A binder for this site on HslV, an ATP-dependent protease subunit from Xylella fastidiosa, faces a problem of mixed chemistry. Aromatic and aliphatic side chains lie among lysines, arginines and a glutamate, so the binder must cover oily surface without stranding charges away from water.

Target sequence: MESSQMSNVFHATTIVCVRRGDKVAIAGDGQVTLGHTVMKSNARKVRRLGRDGQVLAGFAGAAADAFTLFELFEAKLEKHGQLSRAAVELAKDWRTERRLGKLEALLVVADKETSLVISGTGDVIEPEDGIVAIGSGGSYALSAARALMAHTALDARTIATEAIGIAGNICIYTNRNVVVDEL

Starting minibinder, 69 residues: NDEEFRRRYARFRLRFFGDDGRFPEIEFNFTRHPRIGDPRFRRSFIRRFRRFLRDLLDFDDFDLELLGP

Backbone model:
């Protein structure tokens, strides 16, 4: 891929997922760029998947590649009914489907029991401490969420929202227009 | 080469309406879906991708065109 292709791609920047108690929340900022231009400041990067809306999902990276990951994952979710099973089966397809390239996007998916990151190479990662963050501001959001988890009694929704806000103060690619959803 | 590129990628053109030329017409590459050559699947795929972009951008005034298989 050449530099002109990079400049012609919608990019979404920061997602954090926080699980505390029996609640899980996914939050994302609103910034989407097209090449070097901020295209949208209030984009909706958090969605619900599954027939009953039982899975929260967010993405970072190239929007076209994220669409591919959503479509592939949601097909597995419909077939297998369970998030972990869907993720494993998607990873198996990566190993057997030679035409799938590297997708330049990551998904965070979560249901009431499990939170996972699915990469554009088919890797599936389960967070160690119920917190995962992806995208340009991901490390900032992760650090903030971990501190809030360790030192406050705030709920998952509030921690996720605050973590994106803090990332927005640091990461030039992350804004403070937070979208959040929870299960 | 051109044949290898077409085998691995599909190209889309995106046009925005009503933006006064702030965002020009854009061509971008998309990892080629194995079924994109089937006209019925292609129409459904383009419709679903357009919906995804509309929901992401909260904005409906654009056109999305597949430029080739």
């Amino acid at each position: 891929m050449e530099s002109s292709q990079m400049s012609n791609v919608f990019h979404a920047t920061t997602i954090v997922c926080v699980r505390r108690g029996d609640k899980v929340a996914i939050a994302g900022d609103g910034q989407v760029t097209l090449g070097h231009t901020v295209m949208k400041s209030n984009a909706r990067k958090v969605r619900r998947l599954g027939r009953d809306g039982q899975v929260l999902a967010g993405f970072a990276g190239a929007a076209a590649d994220a669409f591919t990951l959503f479509e592939l994952f949601e097909a597995k979710l419909e077939k297998h009914g369970q998030l972990s099973r869907a993720a494993v089966e998607l990873a198996k397809d990566w190993r057997t489907e030679r035409r799938l390239g590297k997708l330049e996007a990551l998904l965070v998916v979560a249901d009431k029991e499990t939170s996972l990151v699915i990469s554009g190479t088919g890797d599936v990662i389960e967070p160690e401490d119920g917190i995962v963050a992806i995208g340009s501001g991901g490390s900032y959001a992760l650090s903030a969420a971990r501190a809030l988890m360790a030192h406050t009694a705030l709920d998952a929704r509030t921690i996720a929202t605050e973590a994106i806000g803090i990332a927005g103060n640091i990461c030039i690619y992350t804004n403070r227009n937070v979208v959040v959803d929870e299960l | 080469n051109d044949e290898e590129f077409r085998r691995r990628y599909a190209r889309f053109r995106l046009r925005f309406f009503g933006d006064d030329g702030r965002f020009p017409e854009i061509e971008f590459n998309f990892t080629r879906h194995p079924r994109i050559g089937d006209p019925r699947f292609r129409r459904s795929f383009i419709r679903r991708f357009r919906r995804f972009l509309r929901d992401l951008l909260d904005f409906d005034d654009f056109d999305l065109e597949l430029l080739g298989p």

At the start, the binder's strands lie against target F10, L34, M39 and A64, while its second helix meets target F59, F67 and their neighbors. Every complex here is a computed model, so each outcome is a prediction rather than a measurement. Each design is made from and compared with the current lead, initially the starting sequence.

## Design 1: F49L

True or false: F49L would boost predicted affinity.

Result: False; it stays level, and the edit is dropped. In the binder's second helix, F49 touches target A64 and F67. Leucine keeps only F67, apparently enough, while binder T31 gains a hydrogen bond to target D65.

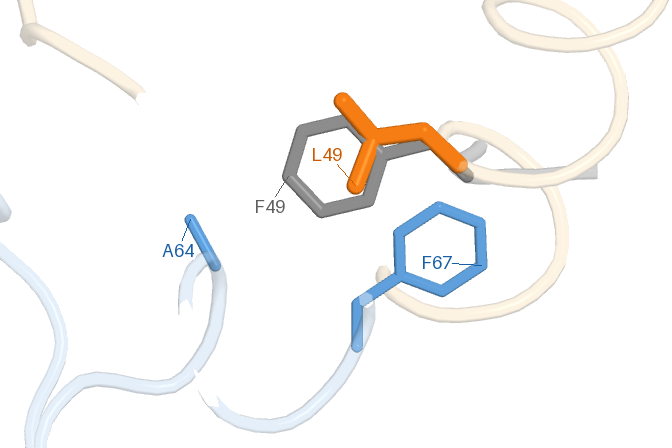
F49L, with the old side chain gray, the new one orange, and target A64 and F67 blue. Here and below, any dashes link polar atoms that lie close in one sampled model; some don't hold up in repeat predictions, and the text doesn't count them.

## Design 2: F52Y

Is predicted binding impaired by F52Y?

Result: No, it's preserved, and the current lead stands. Tyrosine at this helix position still meets target A63, F67 and F70. It gives up target R47 and F59 but hydrogen-bonds to the A63 backbone, plausibly an even trade.

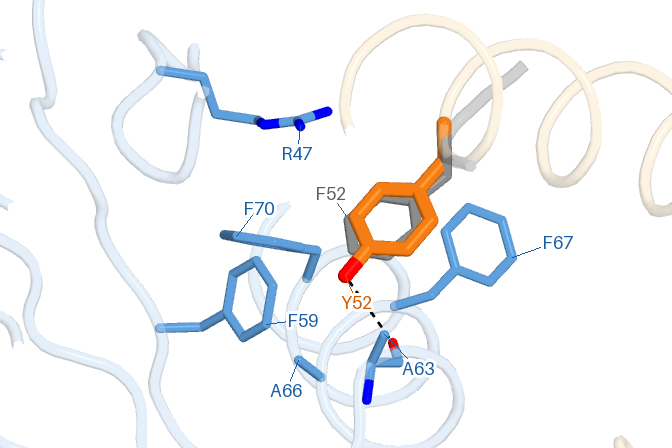
F52Y among target R47, F59, A63, F67 and F70.

## Design 3: P24R and D58A

Tell me if P24R with D58A compromises modelled binding.

Result: It doesn't; it strengthens it, and both edits carry forward. Binder R24, in the second strand, rests on target M39, where proline had no lasting partner. Binder loop residue 58 goes from grazing target K40 to lying against R44. Binder D19 also gains a backbone hydrogen bond with target M39 and a salt bridge with K40. Neither edit can be credited alone.

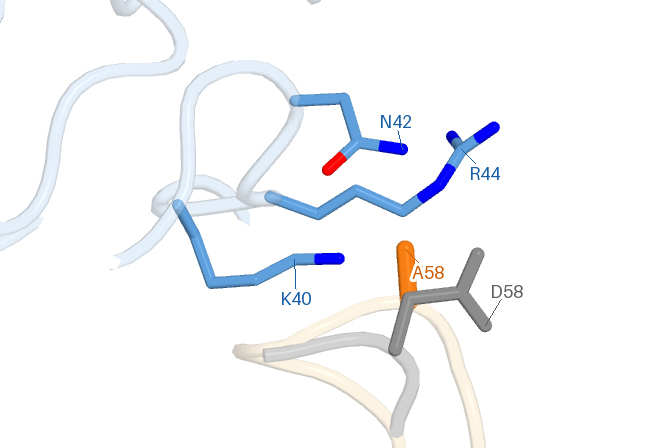
D58A near target K40, N42 and R44.

## Design 4: F49R

True or false: F49R would raise computed affinity.

Result: False; it falls sharply, and the edit is dropped. Binder F49 sits against target F67, whereas the arginine variant cannot be placed reliably. A charge probably suits this oily patch poorly, though there are no trustworthy new contacts to inspect.

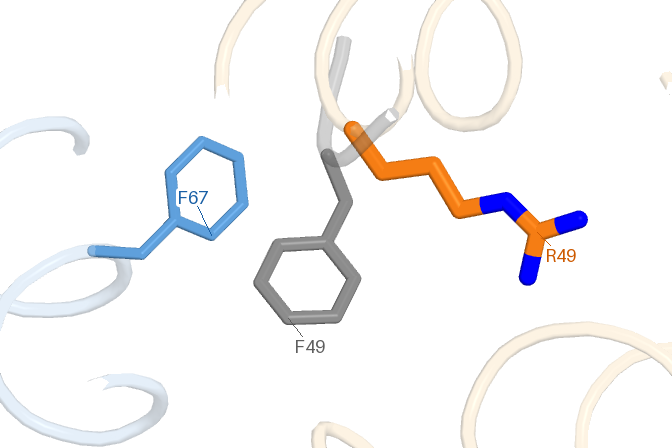
F49R with target F67.

## Design 5: F49L

Does F49L impair predicted binding now that binder R24 and A58 are present?

Result: No, it's preserved, and F49 stays. Either side chain reaches target F67, suggesting that hydrophobic character matters more here than an aromatic ring.

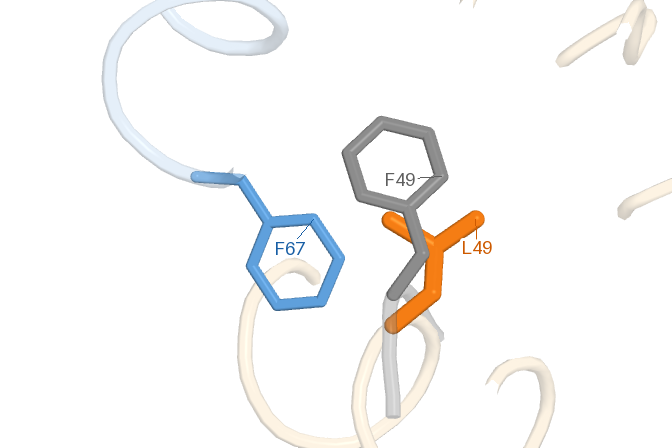
F49L beside target F67.

## Design 6: R24H

Tell me if R24H compromises expected binding.

Result: No, it is intact, and R24 stays. Histidine leans on target M39 just as arginine does, so this strand contact seems not to need a full positive charge.

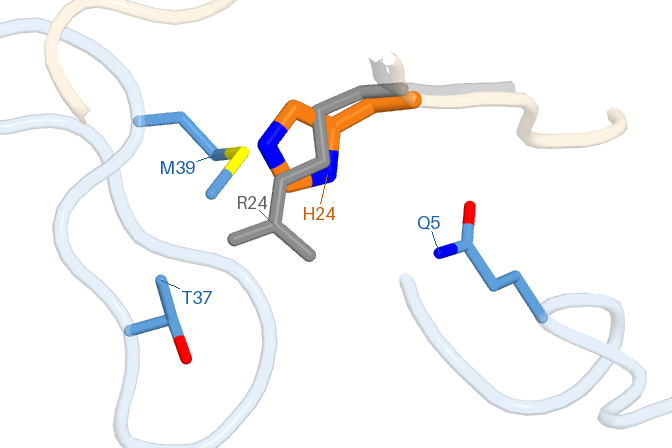
R24H with target Q5, T37 and M39.

## Design 7: F30V

True or false: F30V would boost modelled affinity.

Result: True, it goes up, and this becomes the current lead. In the binder's second strand, F30 presses on target A64 and F67, while valine only brushes A64 and T68. Elsewhere, binder L57 gains target V32 and binder F52 loses target A63. Less bulk may let the surfaces settle together, but the contacts give no clear explanation.

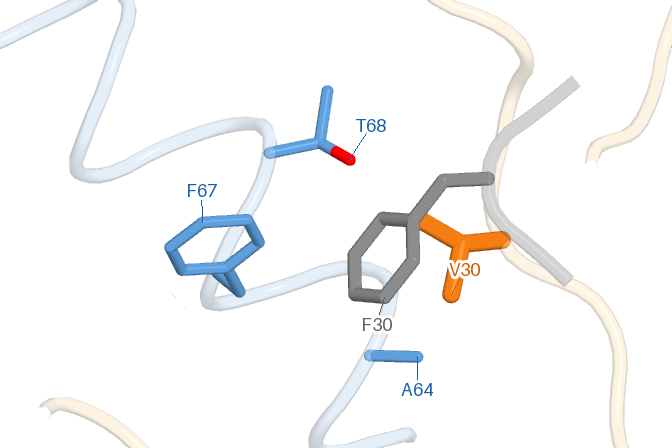
F30V near target A64, F67 and T68.

## Design 8: R11N and D19Q

Is predicted binding impaired by R11N with D19Q?

Result: Yes, impaired, and both are dropped. Binder position 11, in the first strand, has no stable partner either way. Binder loop residue D19 forms a salt bridge with target K40 and hydrogen bonds to the backbones of M39 and S41, whereas neutral glutamine merely skims K40 and N42. That loss is a plausible cause, although the edits are not tested separately.

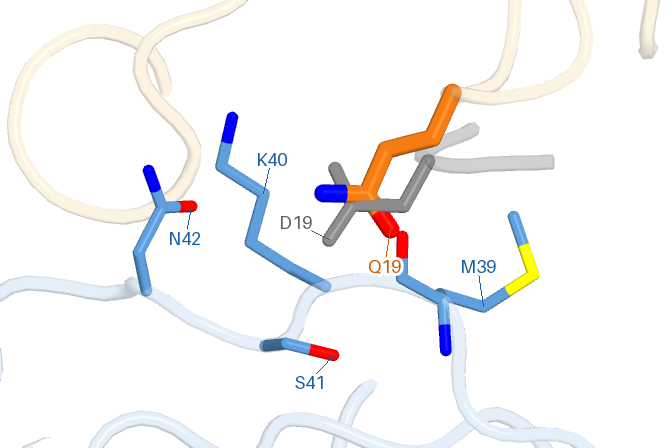
D19Q alongside target M39, K40, S41 and N42.

## Design 9: A58G

Tell me if A58G compromises computed binding.

Result: No, it is intact, and A58 stays. In the current lead this loop alanine only grazes target K40, as does glycine, so its methyl group appears to add little.

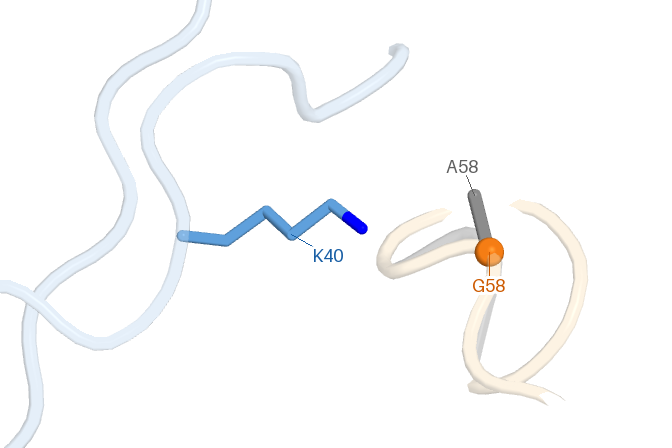
A58G near target K40.

## Design 10: F59T

True or false: F59T in the binder would boost predicted affinity.

Result: True, by a large margin, and the edit carries forward. The loop phenylalanine lies on target K40, while threonine has no persistent contact. A backbone hydrogen bond with target R44 passes from binder L56 to D55, binder L56 reaches target F10, and binder F52 regains target A63. The benefit may therefore be indirect, with the ring's removal letting the adjacent helix reseat.

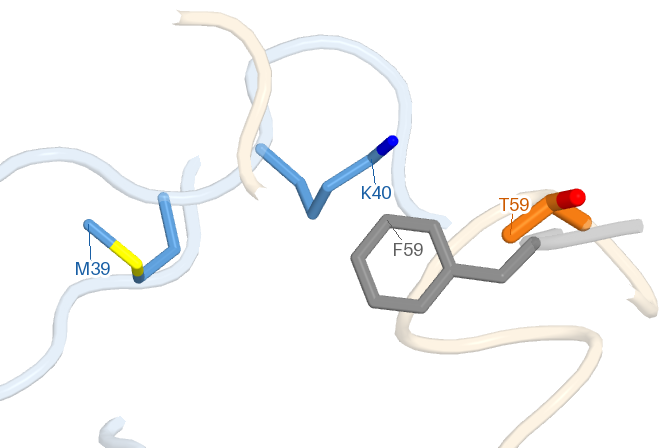
Binder F59T near target M39 and K40.

## Design 11: L56Y

Is modelled binding impaired by L56Y?

Result: Yes, impaired, so L56 stays. This helix leucine nestles against target F10, V32 and F59. Tyrosine keeps those, adds A43 and A63, and takes over the backbone bond with target R44 from binder D55. However, binder I26 loses target F10, and binder L57 loses its hydrogen bond to target K40. The larger side chain seems to displace its neighbors.

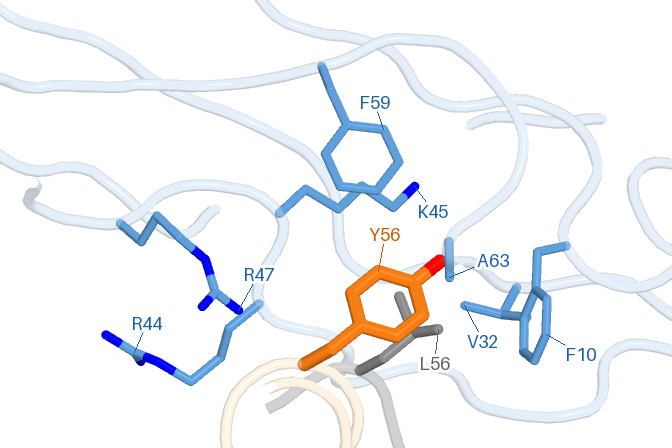
L56Y among target F10, V32, R44, F59 and A63.

## Design 12: F49W and F52Y

Tell me if F49W with F52Y compromises predicted binding.

Result: Yes, it is compromised, and both are dropped. Binder W49 adds target A64 to F67. Binder Y52 hydrogen-bonds to target E71 but leaves F59, A63, A66 and F70, while binder F45 and R48 lose target F67. Since F52Y alone is neutral in an earlier background, tryptophan or the combined bulk may be crowding the helix.

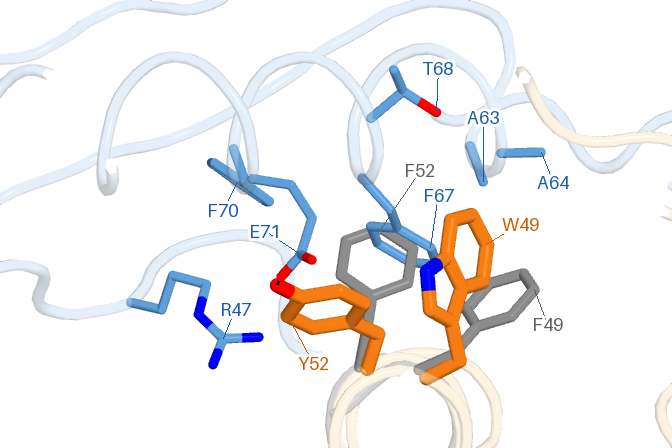
F49W and F52Y with target A63, A64, F67, F70 and E71.

## Design 13: D55Y

True or false: D55Y would raise expected affinity.

Result: False; it goes down, and D55 stays. This helix aspartate makes a salt bridge with target R47 and a backbone hydrogen bond with R44. Tyrosine lies along target R44, V46 and R47 and forms hydrogen bonds, but cannot pair charges. Binder I26 and L56 also leave target F10, and either loss could contribute.

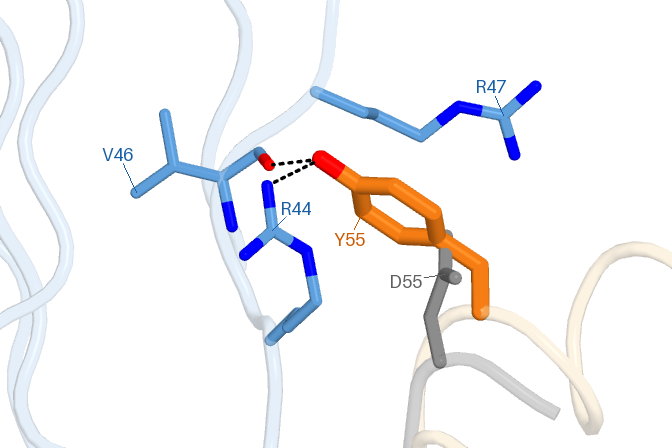
D55Y beside target R44, V46 and R47.

## Design 14: T31L

Is computed binding impaired by T31L?

Result: No, it's preserved, and T31 stays. From the binder's second strand, threonine touches target T68, and leucine extends to R99 and L103 as well. The added contact brings no evident benefit.

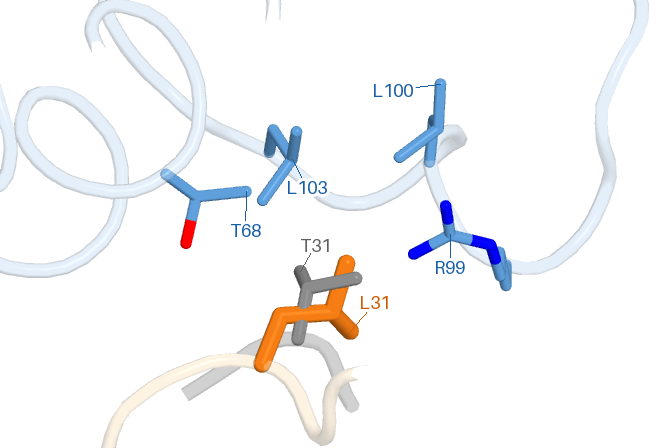
T31L with target T68, R99, L100 and L103.

## Design 15: R32D

Tell me if R32D compromises modelled binding.

Result: Yes, it is compromised, and the edit is dropped. The binder's loop arginine hardly reaches target R99, while aspartate brings a backbone hydrogen bond to it. The cost may lie elsewhere, as binder F28 loses target A64 and binder F52 loses target F70.

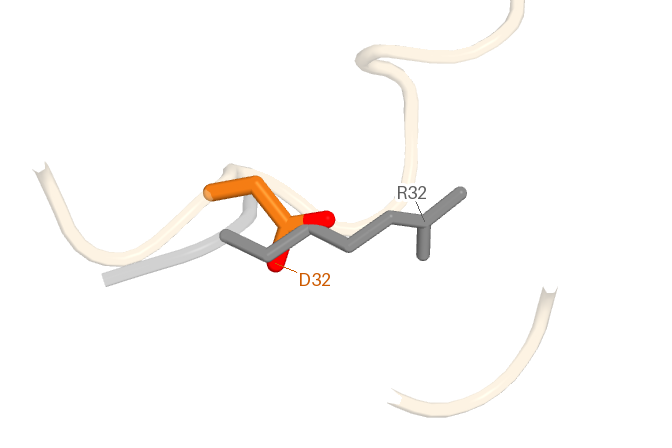
R32D, with no target residue near enough to draw.

## Design 16: F28I and D55Y

True or false: F28I with D55Y would boost predicted affinity.

Result: False; it stays level, and neither is kept. Binder strand residue 28 switches from target A64 to F10, while Y55 again forfeits the salt bridge with target R47. Because D55Y alone does worse, F28I appears to compensate, perhaps by covering F10 as binder L56 leaves it.

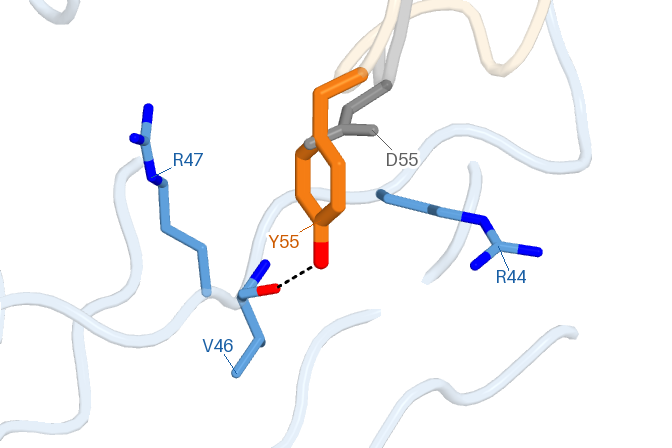
D55Y in the paired design, with target R44, V46 and R47.

## Design 17: R24H

Is predicted binding impaired by R24H now that binder V30 and T59 are present?

Result: No, it's preserved, and R24 stays. Both residues again rest on target M39, suggesting that either can cover the methionine.

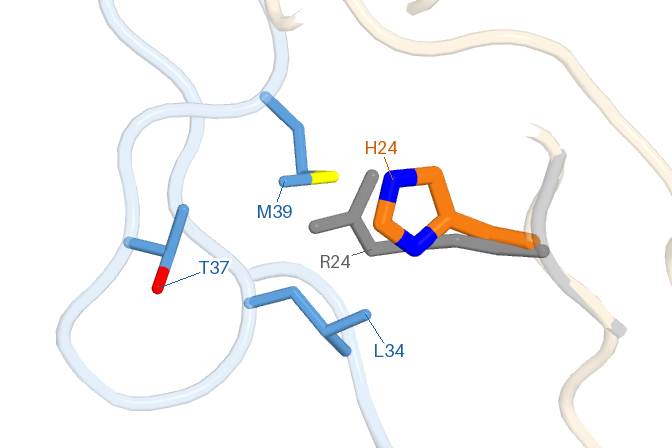
R24H near target L34, T37 and M39.

## What this target wants

The overall best is design 10, which carries P24R, F30V, D58A and F59T. It is predicted to bind far better than the start, with a confidently modelled interface.

Final sequence: NDEEFRRRYARFRLRFFGDDGRFREIEFNVTRHPRIGDPRFRRSFIRRFRRFLRDLLATDDFDLELLGP

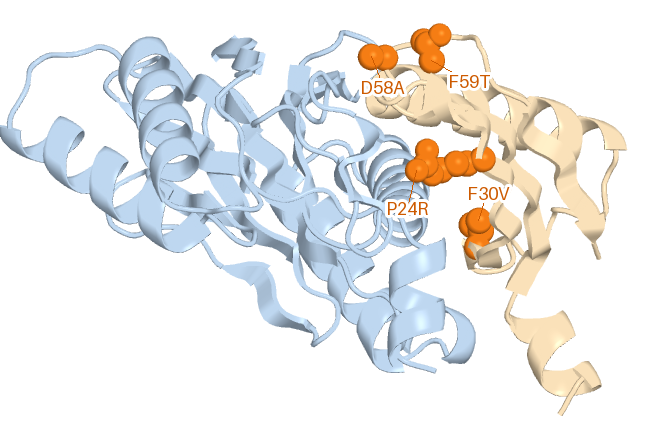
The final complex, with the target pale blue, the binder pale orange, and side chains that differ from the start as orange spheres.

The predictions favor a hydrophobic center. Binder F45, F49 and F52 gather around target F67, binder L56 fits against target F10, V32 and F59, and binder L14, F16, I26 and L57 also cover F10. Position 49 accepts phenylalanine or leucine, and position 24 accepts arginine or histidine against target M39.

Around that center, they favor complementary charges, with binder D19 facing target K40 and binder D55 facing target R47. The final model also pairs binder R48 with target E71 and binder E4 with target R98, though neither is varied. At binder positions 30 and 59, valine and threonine respectively are preferred to phenylalanine, despite touching the target less.

The models advise against arginine at binder position 49, tyrosine at 56, aspartate at 32, D55Y alone, and the pairs F49W with F52Y and R11N with D19Q. They favor keeping the hydrophobic fit and its surrounding salt bridges over adding bulk for extra contact.